# Fitting a helical minibinder to a face of β-strands

A surface built from β-strands poses a mixed chemical problem. Greasy side chains lie beside hydroxyls, charges and exposed backbone, so a binder has to cover the nonpolar patches without leaving polar groups cut off from water and short of a partner. Here that surface belongs to a bacterial soluble ligand binding domain-containing protein, and the binder is a 67-residue miniprotein that meets it with two helices.

Target sequence, possibly one domain of the protein: MQLRDALKQKLAEYAPAAEVSVIVGEVQSFNVSLIGKVQRANRYKLKTPTTVLDLLALAGGFSDFADPDRIVVLRPEPFSVQGRRTGQTYKRLPFNYKKVISAGGESENFALQPGDIVVVP

Starting binder: SSDDDDEELEAFREALINLLYVLEYIRELLEEGGEDTDYEREIYDAIEEDYDKIVEGYEEAEEEENS

Predicted complex (target, then binder):
């Protein structure tokens, strides 16, 4: 039995005449970018929750002379002044590969969000 | 100008400085990357466009304060 059908049955108990659309099996995709010293720098369309390590693996890992301790994720943020949107800037989120793969460092392997740009110097 | 106007212009300056750091960081990749930098250049150009929009906003805010 698919998860979609189980959710439909539960919702039908509350509103049996209503048409219910289940989204759990149709996860919204999002794009991220990966640039720098990796095997496959590109835009990636992601269909599941994806961490920085997951993206690096999808790209085939580091290329020659990469510095994995200085990876930065650039996260887009709307820039607003006086409540009006004036443009976009980027939050700089450091990602230290050696720390992340160390014991106790797994929480540093954060999930990517729409529009993130992962930069491998 | 008032304290609120000074804070507004400073917010613009901080955003612009942050974007300059980001652009310079990516520019270094372009200079080191050799022939296969088309995608990095596309990203750089997009961020430079974001920078230009904020410059325009700053100039408008500065002009309103001085008018």
């Amino acid at each position: 039995m698919q998860l979609r059908d189980a959710l439909k049955q539960k919702l039908a108990e509350y509103a049996p005449a209503a048409e219910v659309s289940v989204i759990v099996g149709e996860v919204q995709s999002f794009n991220v970018s990966l640039i720098g010293k990796v095997q496959r720098a590109n835009r990636y369309k992601l269909k599941t929750p994806t961490t920085v390590l997951d993206l690096l693996a999808l790209a085939g890992g580091f290329s020659d002379f990469a510095d994995p301790d200085r990876i930065v994720v650039l996260r887009p943020e709307p820039f607003s002044v006086q409540g009006r949107r004036t443009g976009q800037t980027y939050k700089r989120l450091p990602f230290n590969y050696k720390k992340v793969i160390s014991a106790g460092g797994e929480s540093e392997n954060f999930a990517l969000q729409p529009g993130d740009i992962v930069v491998v110097p | 100008s008032s304290d609120d106007d000074d804070e507004e212009l400073e917010a613009f300056r901080e955003a612009l400085i942050n974007l300059l750091y980001v652009l310079e960081y990516i520019r270094e990749l372009l200079e080191e990357g050799g022939e296969d930098t088309d995608y990095e250049r596309e990203i750089y150009d997009a961020i430079e466009e974001d920078y230009d929009k904020i410059v325009e906003g700053y100039e408008e805010a500065e002009e309103e304060e001085n008018s």

All structures and changes in binding described here are computed predictions, with no measurement to confirm them. Each design is a mutation of the reference, meaning the best design so far, and is compared with it. The starting binder is the first reference.

## Design 1: F12L

F12L, in helix 1, is predicted to diminish binding. The binder's phenylalanine rests against target F79, V81 and T86, whereas leucine reaches only F79. Covering less of this largely nonpolar patch probably accounts for the cost, and F12 stays.

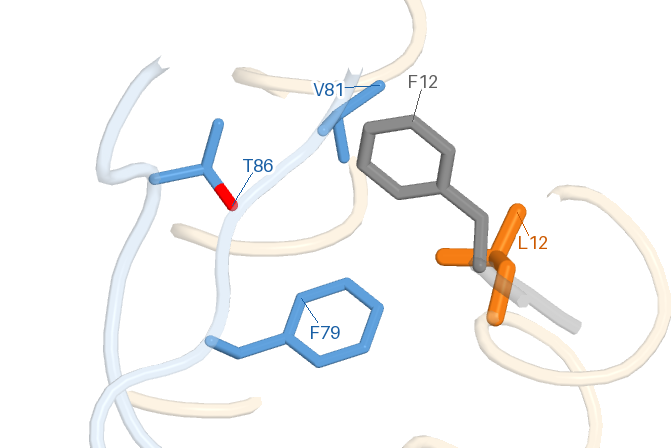
F12L beside target F79, V81 and T86, with the old side chain in gray, the new one in orange and target residues in blue. Each close-up shows one of several predicted models, with close polar atoms joined by dashes; the text counts only contacts that most of the models share.

## Design 2: L29P

With L29P, predicted affinity decreases. Late in helix 1, leucine fits against target I35, G36, V119 and P121, while proline loses I35 and only grazes the others. Proline also lacks the backbone NH that a helix uses for hydrogen bonding, so both packing and helix stability may suffer. The mutation is dropped.

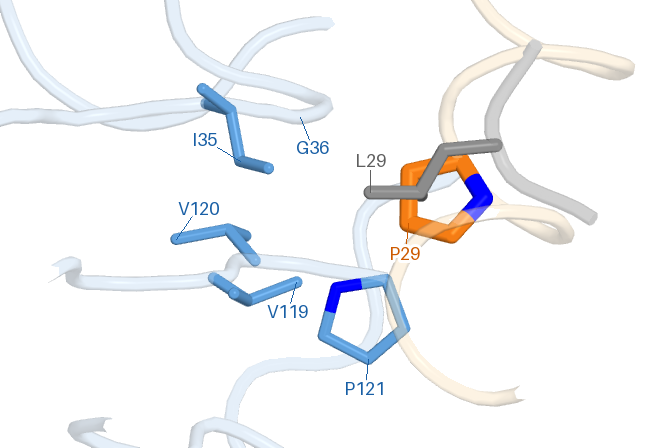
L29P with target I35, G36, V119 and P121.

## Design 3: L19F

L19F is expected to reduce affinity sharply. From the middle of helix 1, leucine lies against target T89 and Y90. Phenylalanine keeps Y90 but trades T89 for L74, and binder N18 loses its hydrogen bond to target T89. The larger ring seems to disturb the fit of its neighbor, so leucine remains.

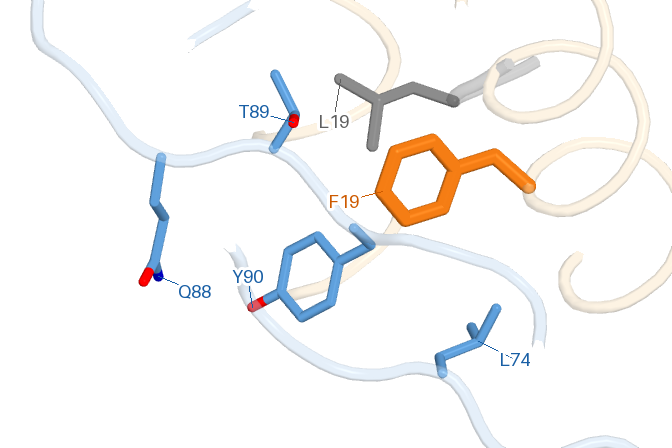
L19F among target L74, Q88, T89 and Y90.

## Design 4: L19A

L19A is predicted to diminish binding greatly and is discarded. Alanine keeps no lasting hold on target T89 or Y90, the binder shifts, and its N18 loses a hydrogen bond to target R92. With both a larger and a smaller replacement faring badly, this spot appears to need a side chain of about leucine's size.

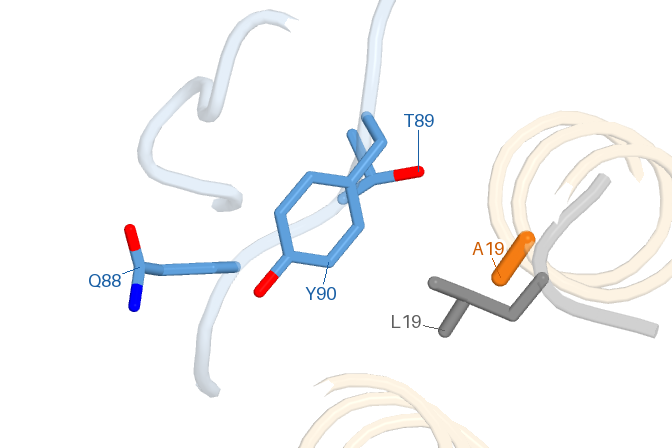
L19A near target Q88, T89 and Y90.

## Design 5: I43H

I43H, in helix 2, leaves predicted affinity about the same. Histidine retains isoleucine's contacts with target I35 and I117 and adds a hydrogen bond to target S33, while binder I26 loses touch with I35. The new bond may only repay that loss and the cost of taking a polar ring out of water. The reference keeps I43.

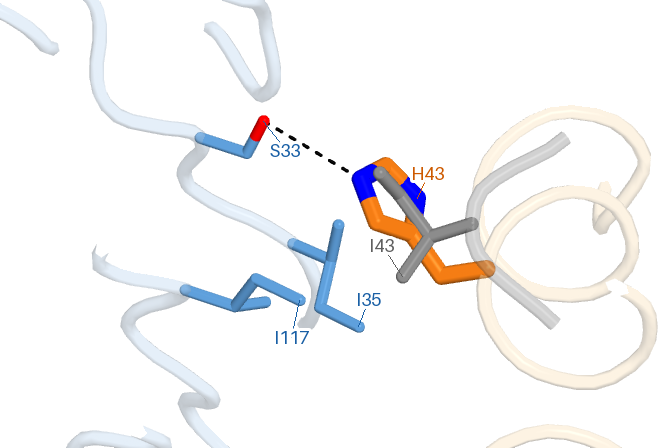
I43H with target S33, I35 and I117.

## Design 6: F12I

F12I has little effect on predicted binding and is not adopted. Isoleucine gives up target T86 but still meets F79 and V81. Leucine at this position loses V81 as well and fares worse, which suggests that reaching V81 matters more than having an aromatic ring.

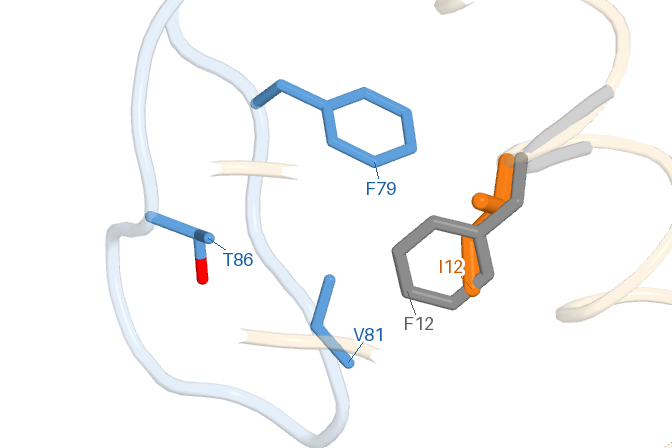
F12I beside target F79, V81 and T86.

## Design 7: I54M

Expected affinity holds steady with I54M. This helix 2 position leans on target F79, and methionine preserves that contact while also reaching target Q88. A flexible nonpolar chain appears to be an adequate substitute, but the added contact brings no clear benefit, so I54 stays.

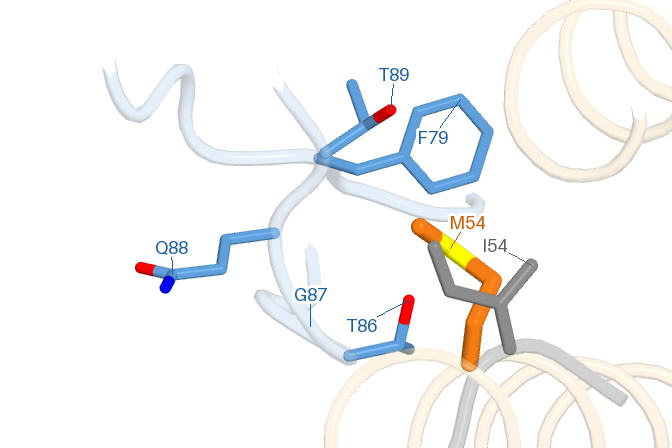
I54M with target F79 and the stretch from T86 to T89.

## Design 8: E40V

E40V is predicted to leave binding essentially unchanged. The helix 2 glutamate touches target I35 and hydrogen bonds to the backbone of target G36. Valine keeps only the I35 contact, while binder I26 and D36 pick up target L74 and A41, respectively. Either these compensate or the bond is worth little. E40 is retained.

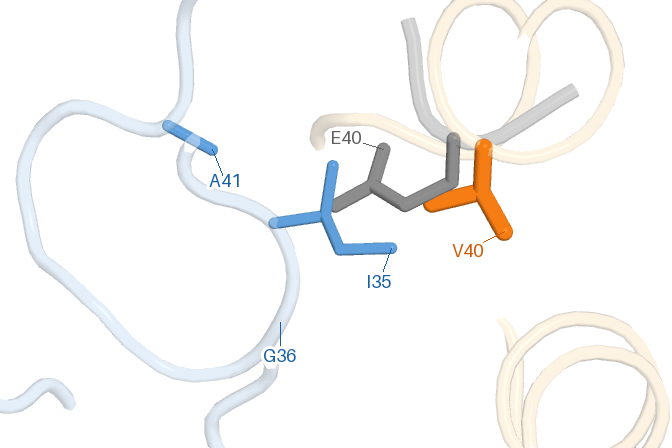
E40V near target I35, G36 and A41.

## Design 9: D50N

Predicted affinity falls steeply with D50N. In the reference, this helix 2 aspartate hydrogen bonds to target Q88 and Y90. With asparagine, the binder cannot be placed reliably on the target. The two side chains are nearly the same size, so the likely issue is losing the charge or swapping an acceptor oxygen for a donor NH₂. D50 stays.

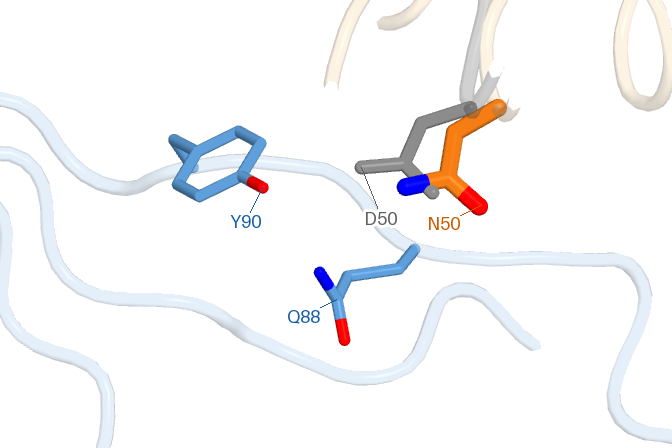
D50N laid onto the reference pose, beside target Q88 and Y90.

## Design 10: D50V

D50V is expected to reduce affinity severely and is set aside. Valine's side chain cannot replace the hydrogen bonds to target Q88 and Y90, which is a plausible cause. The binder's position is again uncertain, so no new contacts can be trusted.

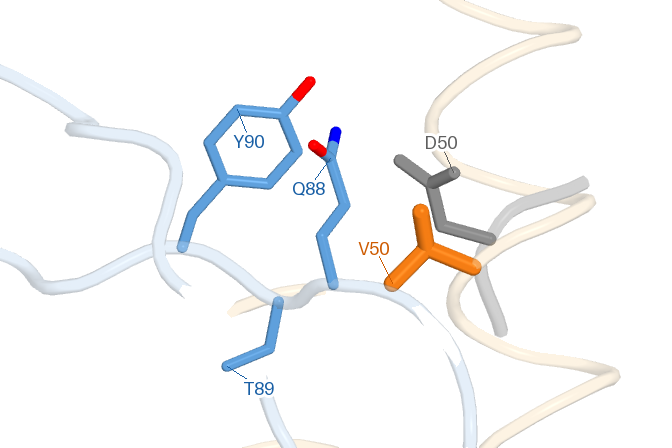
D50V with target Q88, T89 and Y90.

## Design 11: A46Q

A46Q is predicted to boost binding. Alanine at this helix 2 position has no consistent contact with the target, while the longer glutamine just brushes target Y90 and I117. It may fill spare room and bring an amide near the tyrosine hydroxyl, though such light contact only partly explains the gain. This design becomes the reference.

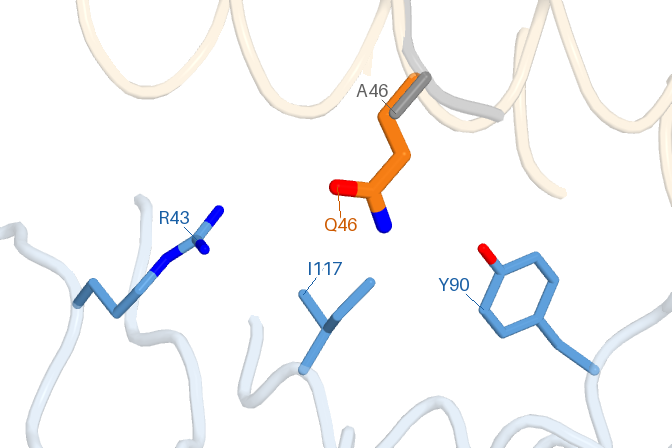
A46Q among target R43, Y90 and I117.

## Design 12: I54F

I54F brings a large decrease in predicted affinity. Phenylalanine keeps the contact with target F79 and adds G87, but farther away binder Y25 loses its hydrogen bond to the target R70 backbone, and binder E42 loses a salt bridge with target R43. Since methionine is tolerated, the rigid ring may be altering how the helices sit. I54 remains.

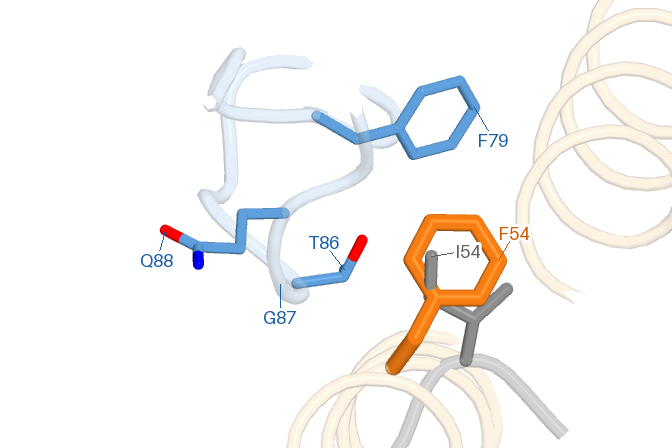
I54F beside target F79, T86, G87 and Q88.

## Design 13: Y21F

Binding is expected to stay much the same with Y21F. The helix 1 tyrosine only skims target R92, and phenylalanine settles against it more fully, while the salt bridge from binder E42 to target R43 disappears. The hydroxyl seems dispensable, but the mutation is not carried forward.

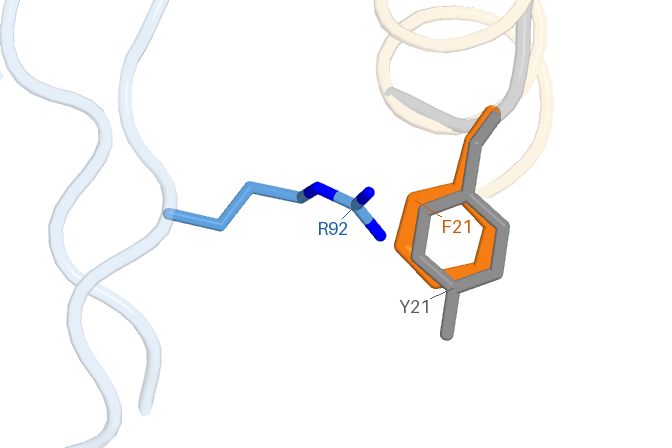
Y21F next to target R92.

## Design 14: D50L

D50L is predicted to diminish binding drastically, and the reference stands. Leucine cannot reproduce aspartate's hydrogen bonds to target Q88 and Y90, and no dependable bound arrangement emerges. An amide and two different hydrocarbon side chains all fare badly here, which points to a need for the carboxylate.

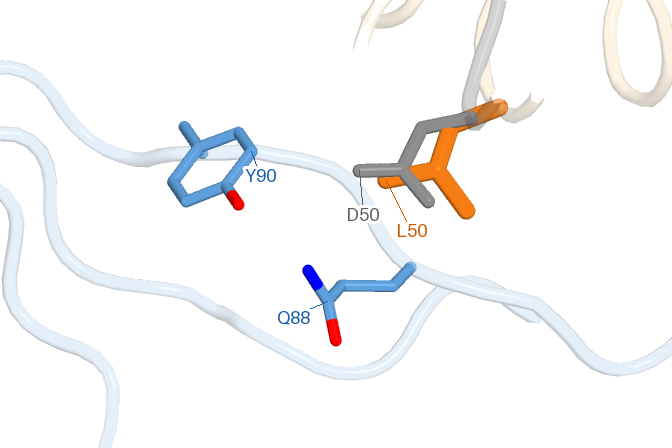
D50L with target Q88 and Y90.

## Design 15: N18I

N18I is expected to reduce affinity substantially. The helix 1 asparagine hydrogen bonds to target T89 and the backbone of Y90, residues that isoleucine merely grazes. Binder E8 and F12 also lose contact with target V81. The amide probably satisfies polar groups on this strand and helps align the helix, so N18 is kept.

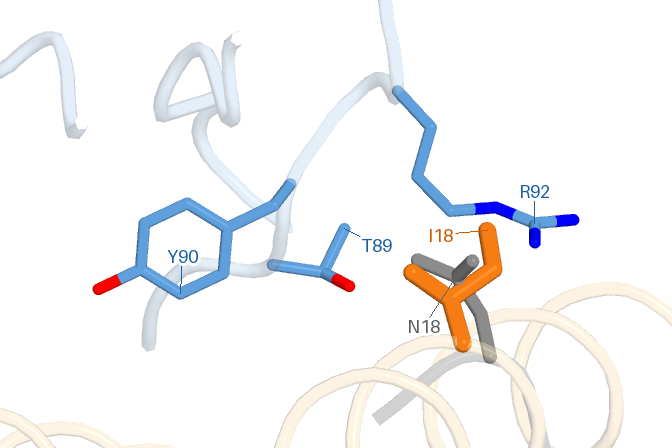
N18I near target T89, Y90 and R92.

## Design 16: E42K

E42K makes no appreciable difference to predicted affinity. The helix 2 glutamate forms a salt bridge with target R43, whereas lysine finds no regular partner. Tolerance of a full charge reversal suggests that the pair contributes little, as is common for salt bridges open to water. The reference is unchanged.

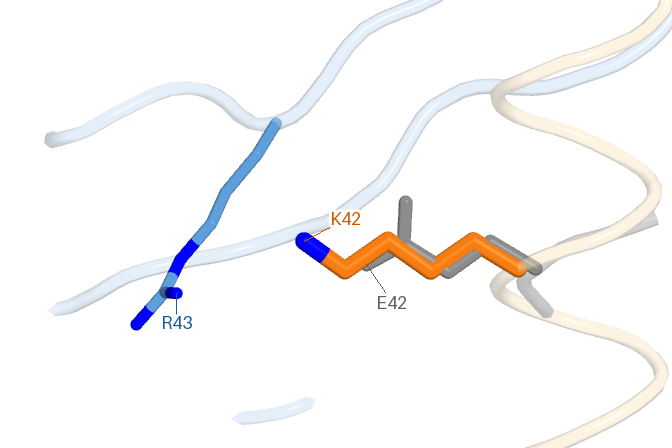
E42K next to target R43.

## Design 17: E40L

With E40L, predicted affinity decreases sharply, so E40 stays. Leucine still touches target I35 but gives up the hydrogen bond to the G36 backbone, and binder L29 loses contact with I35. Valine, tried on the earlier reference, drops the same bond without penalty. Leucine's shape is therefore the likelier problem, although the contacts do not explain so large a loss.

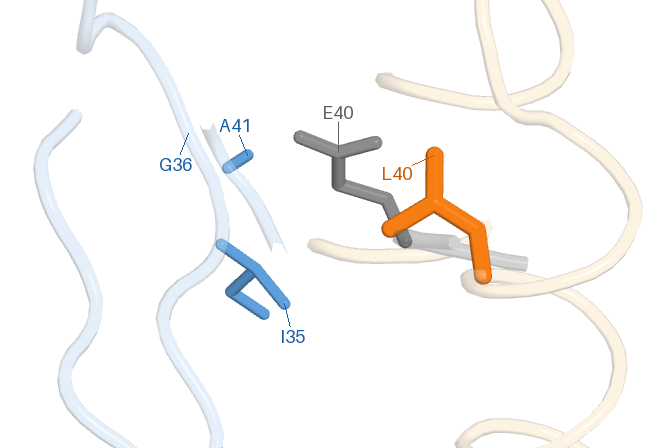
E40L near target I35, G36 and A41.

## Design 18: V22A

V22A is roughly neutral for predicted binding and is not adopted. In helix 1, valine meets target L74 and R92, while alanine keeps only L74. Binder N18 and Y25 lose hydrogen bonds, but the backbone of binder A15 gains one to target T89, and Y25 comes against R92. These rearrangements may offset each other.

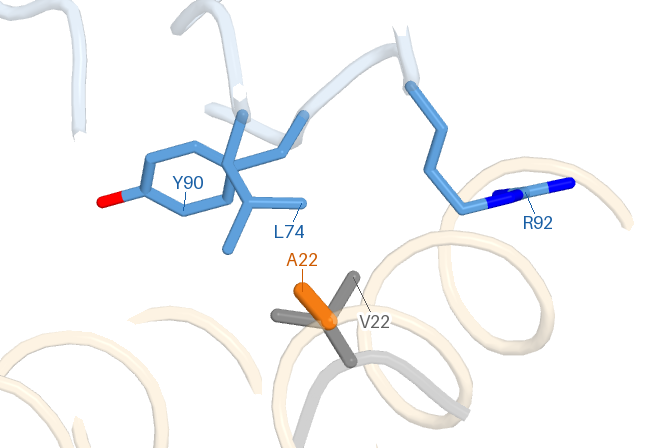
V22A among target L74, Y90 and R92.

## Design 19: G33K

G33K is expected to enhance affinity. Glycine, toward the end of helix 1, has no lasting contact with the target. Lysine lies against the target loop at G36 and hydrogen bonds to its backbone, while binder D50 gains packing against target Y90. The new loop contact may explain the gain, helped by lysine's greater preference for a helix. The mutation is kept.

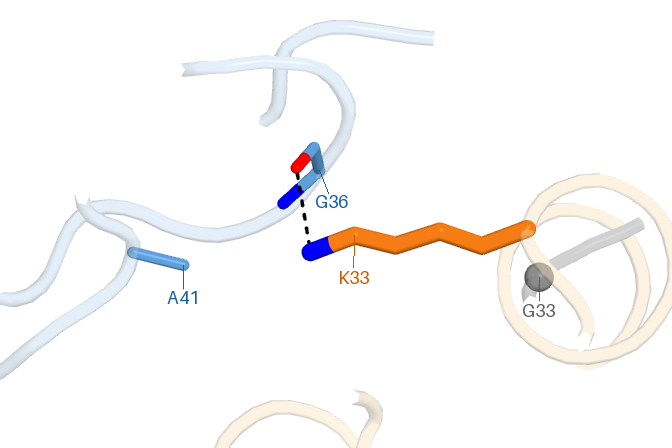
G33K beside target G36 and A41.

## The final design

The best design carries A46Q and G33K. It is predicted to bind far better than the starting binder, and its interface is modelled with confidence. In this complex, binder Q46 hydrogen bonds to target Y90, and binder K33 holds the target backbone at G36.

Final binder: SSDDDDEELEAFREALINLLYVLEYIRELLEEKGEDTDYEREIYDQIEEDYDKIVEGYEEAEEEENS

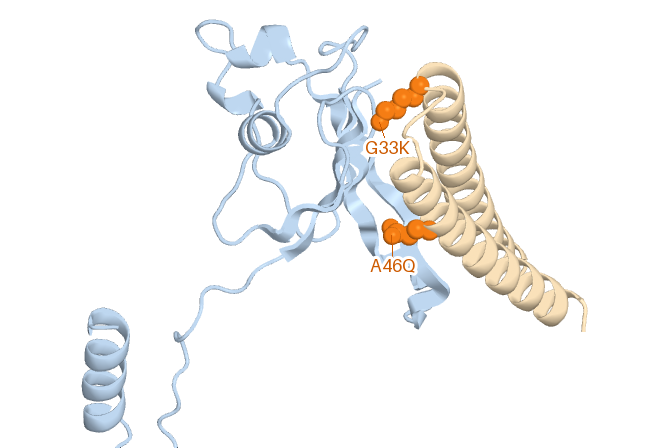
The whole final complex, with the target in pale blue, the binder in pale orange and the side chains from A46Q and G33K as orange spheres.

## What this target wants from a binder

The predictions favor a precise match to the target strand running from Q88 to Y90. On the binder, that means aspartate at 50 and asparagine at 18 for hydrogen bonding, with a nonpolar side chain of leucine's size at 19. Every replacement tried at these positions carries a large predicted cost, even the conservative D50N.

Around this center, they favor nonpolar cover of the appropriate shape. Binder position 12 suits phenylalanine or isoleucine, which span target F79 and V81, and position 54 suits isoleucine or methionine against F79. Leucine at 29 covers the target patch around I35 and P121. Binder positions 21, 22, 42 and 43 each tolerate the one substitution tried.

The predicted gains come from giving small, idle binder residues longer polar side chains: glutamine at 46 reaching toward target Y90, and lysine at 33 reaching the target backbone at G36. The predictions argue against phenylalanine at 19 or 54, alanine at 19, leucine at 12 or 40, and proline at 29, and against trading the polar side chains at 18 and 50 for hydrocarbon.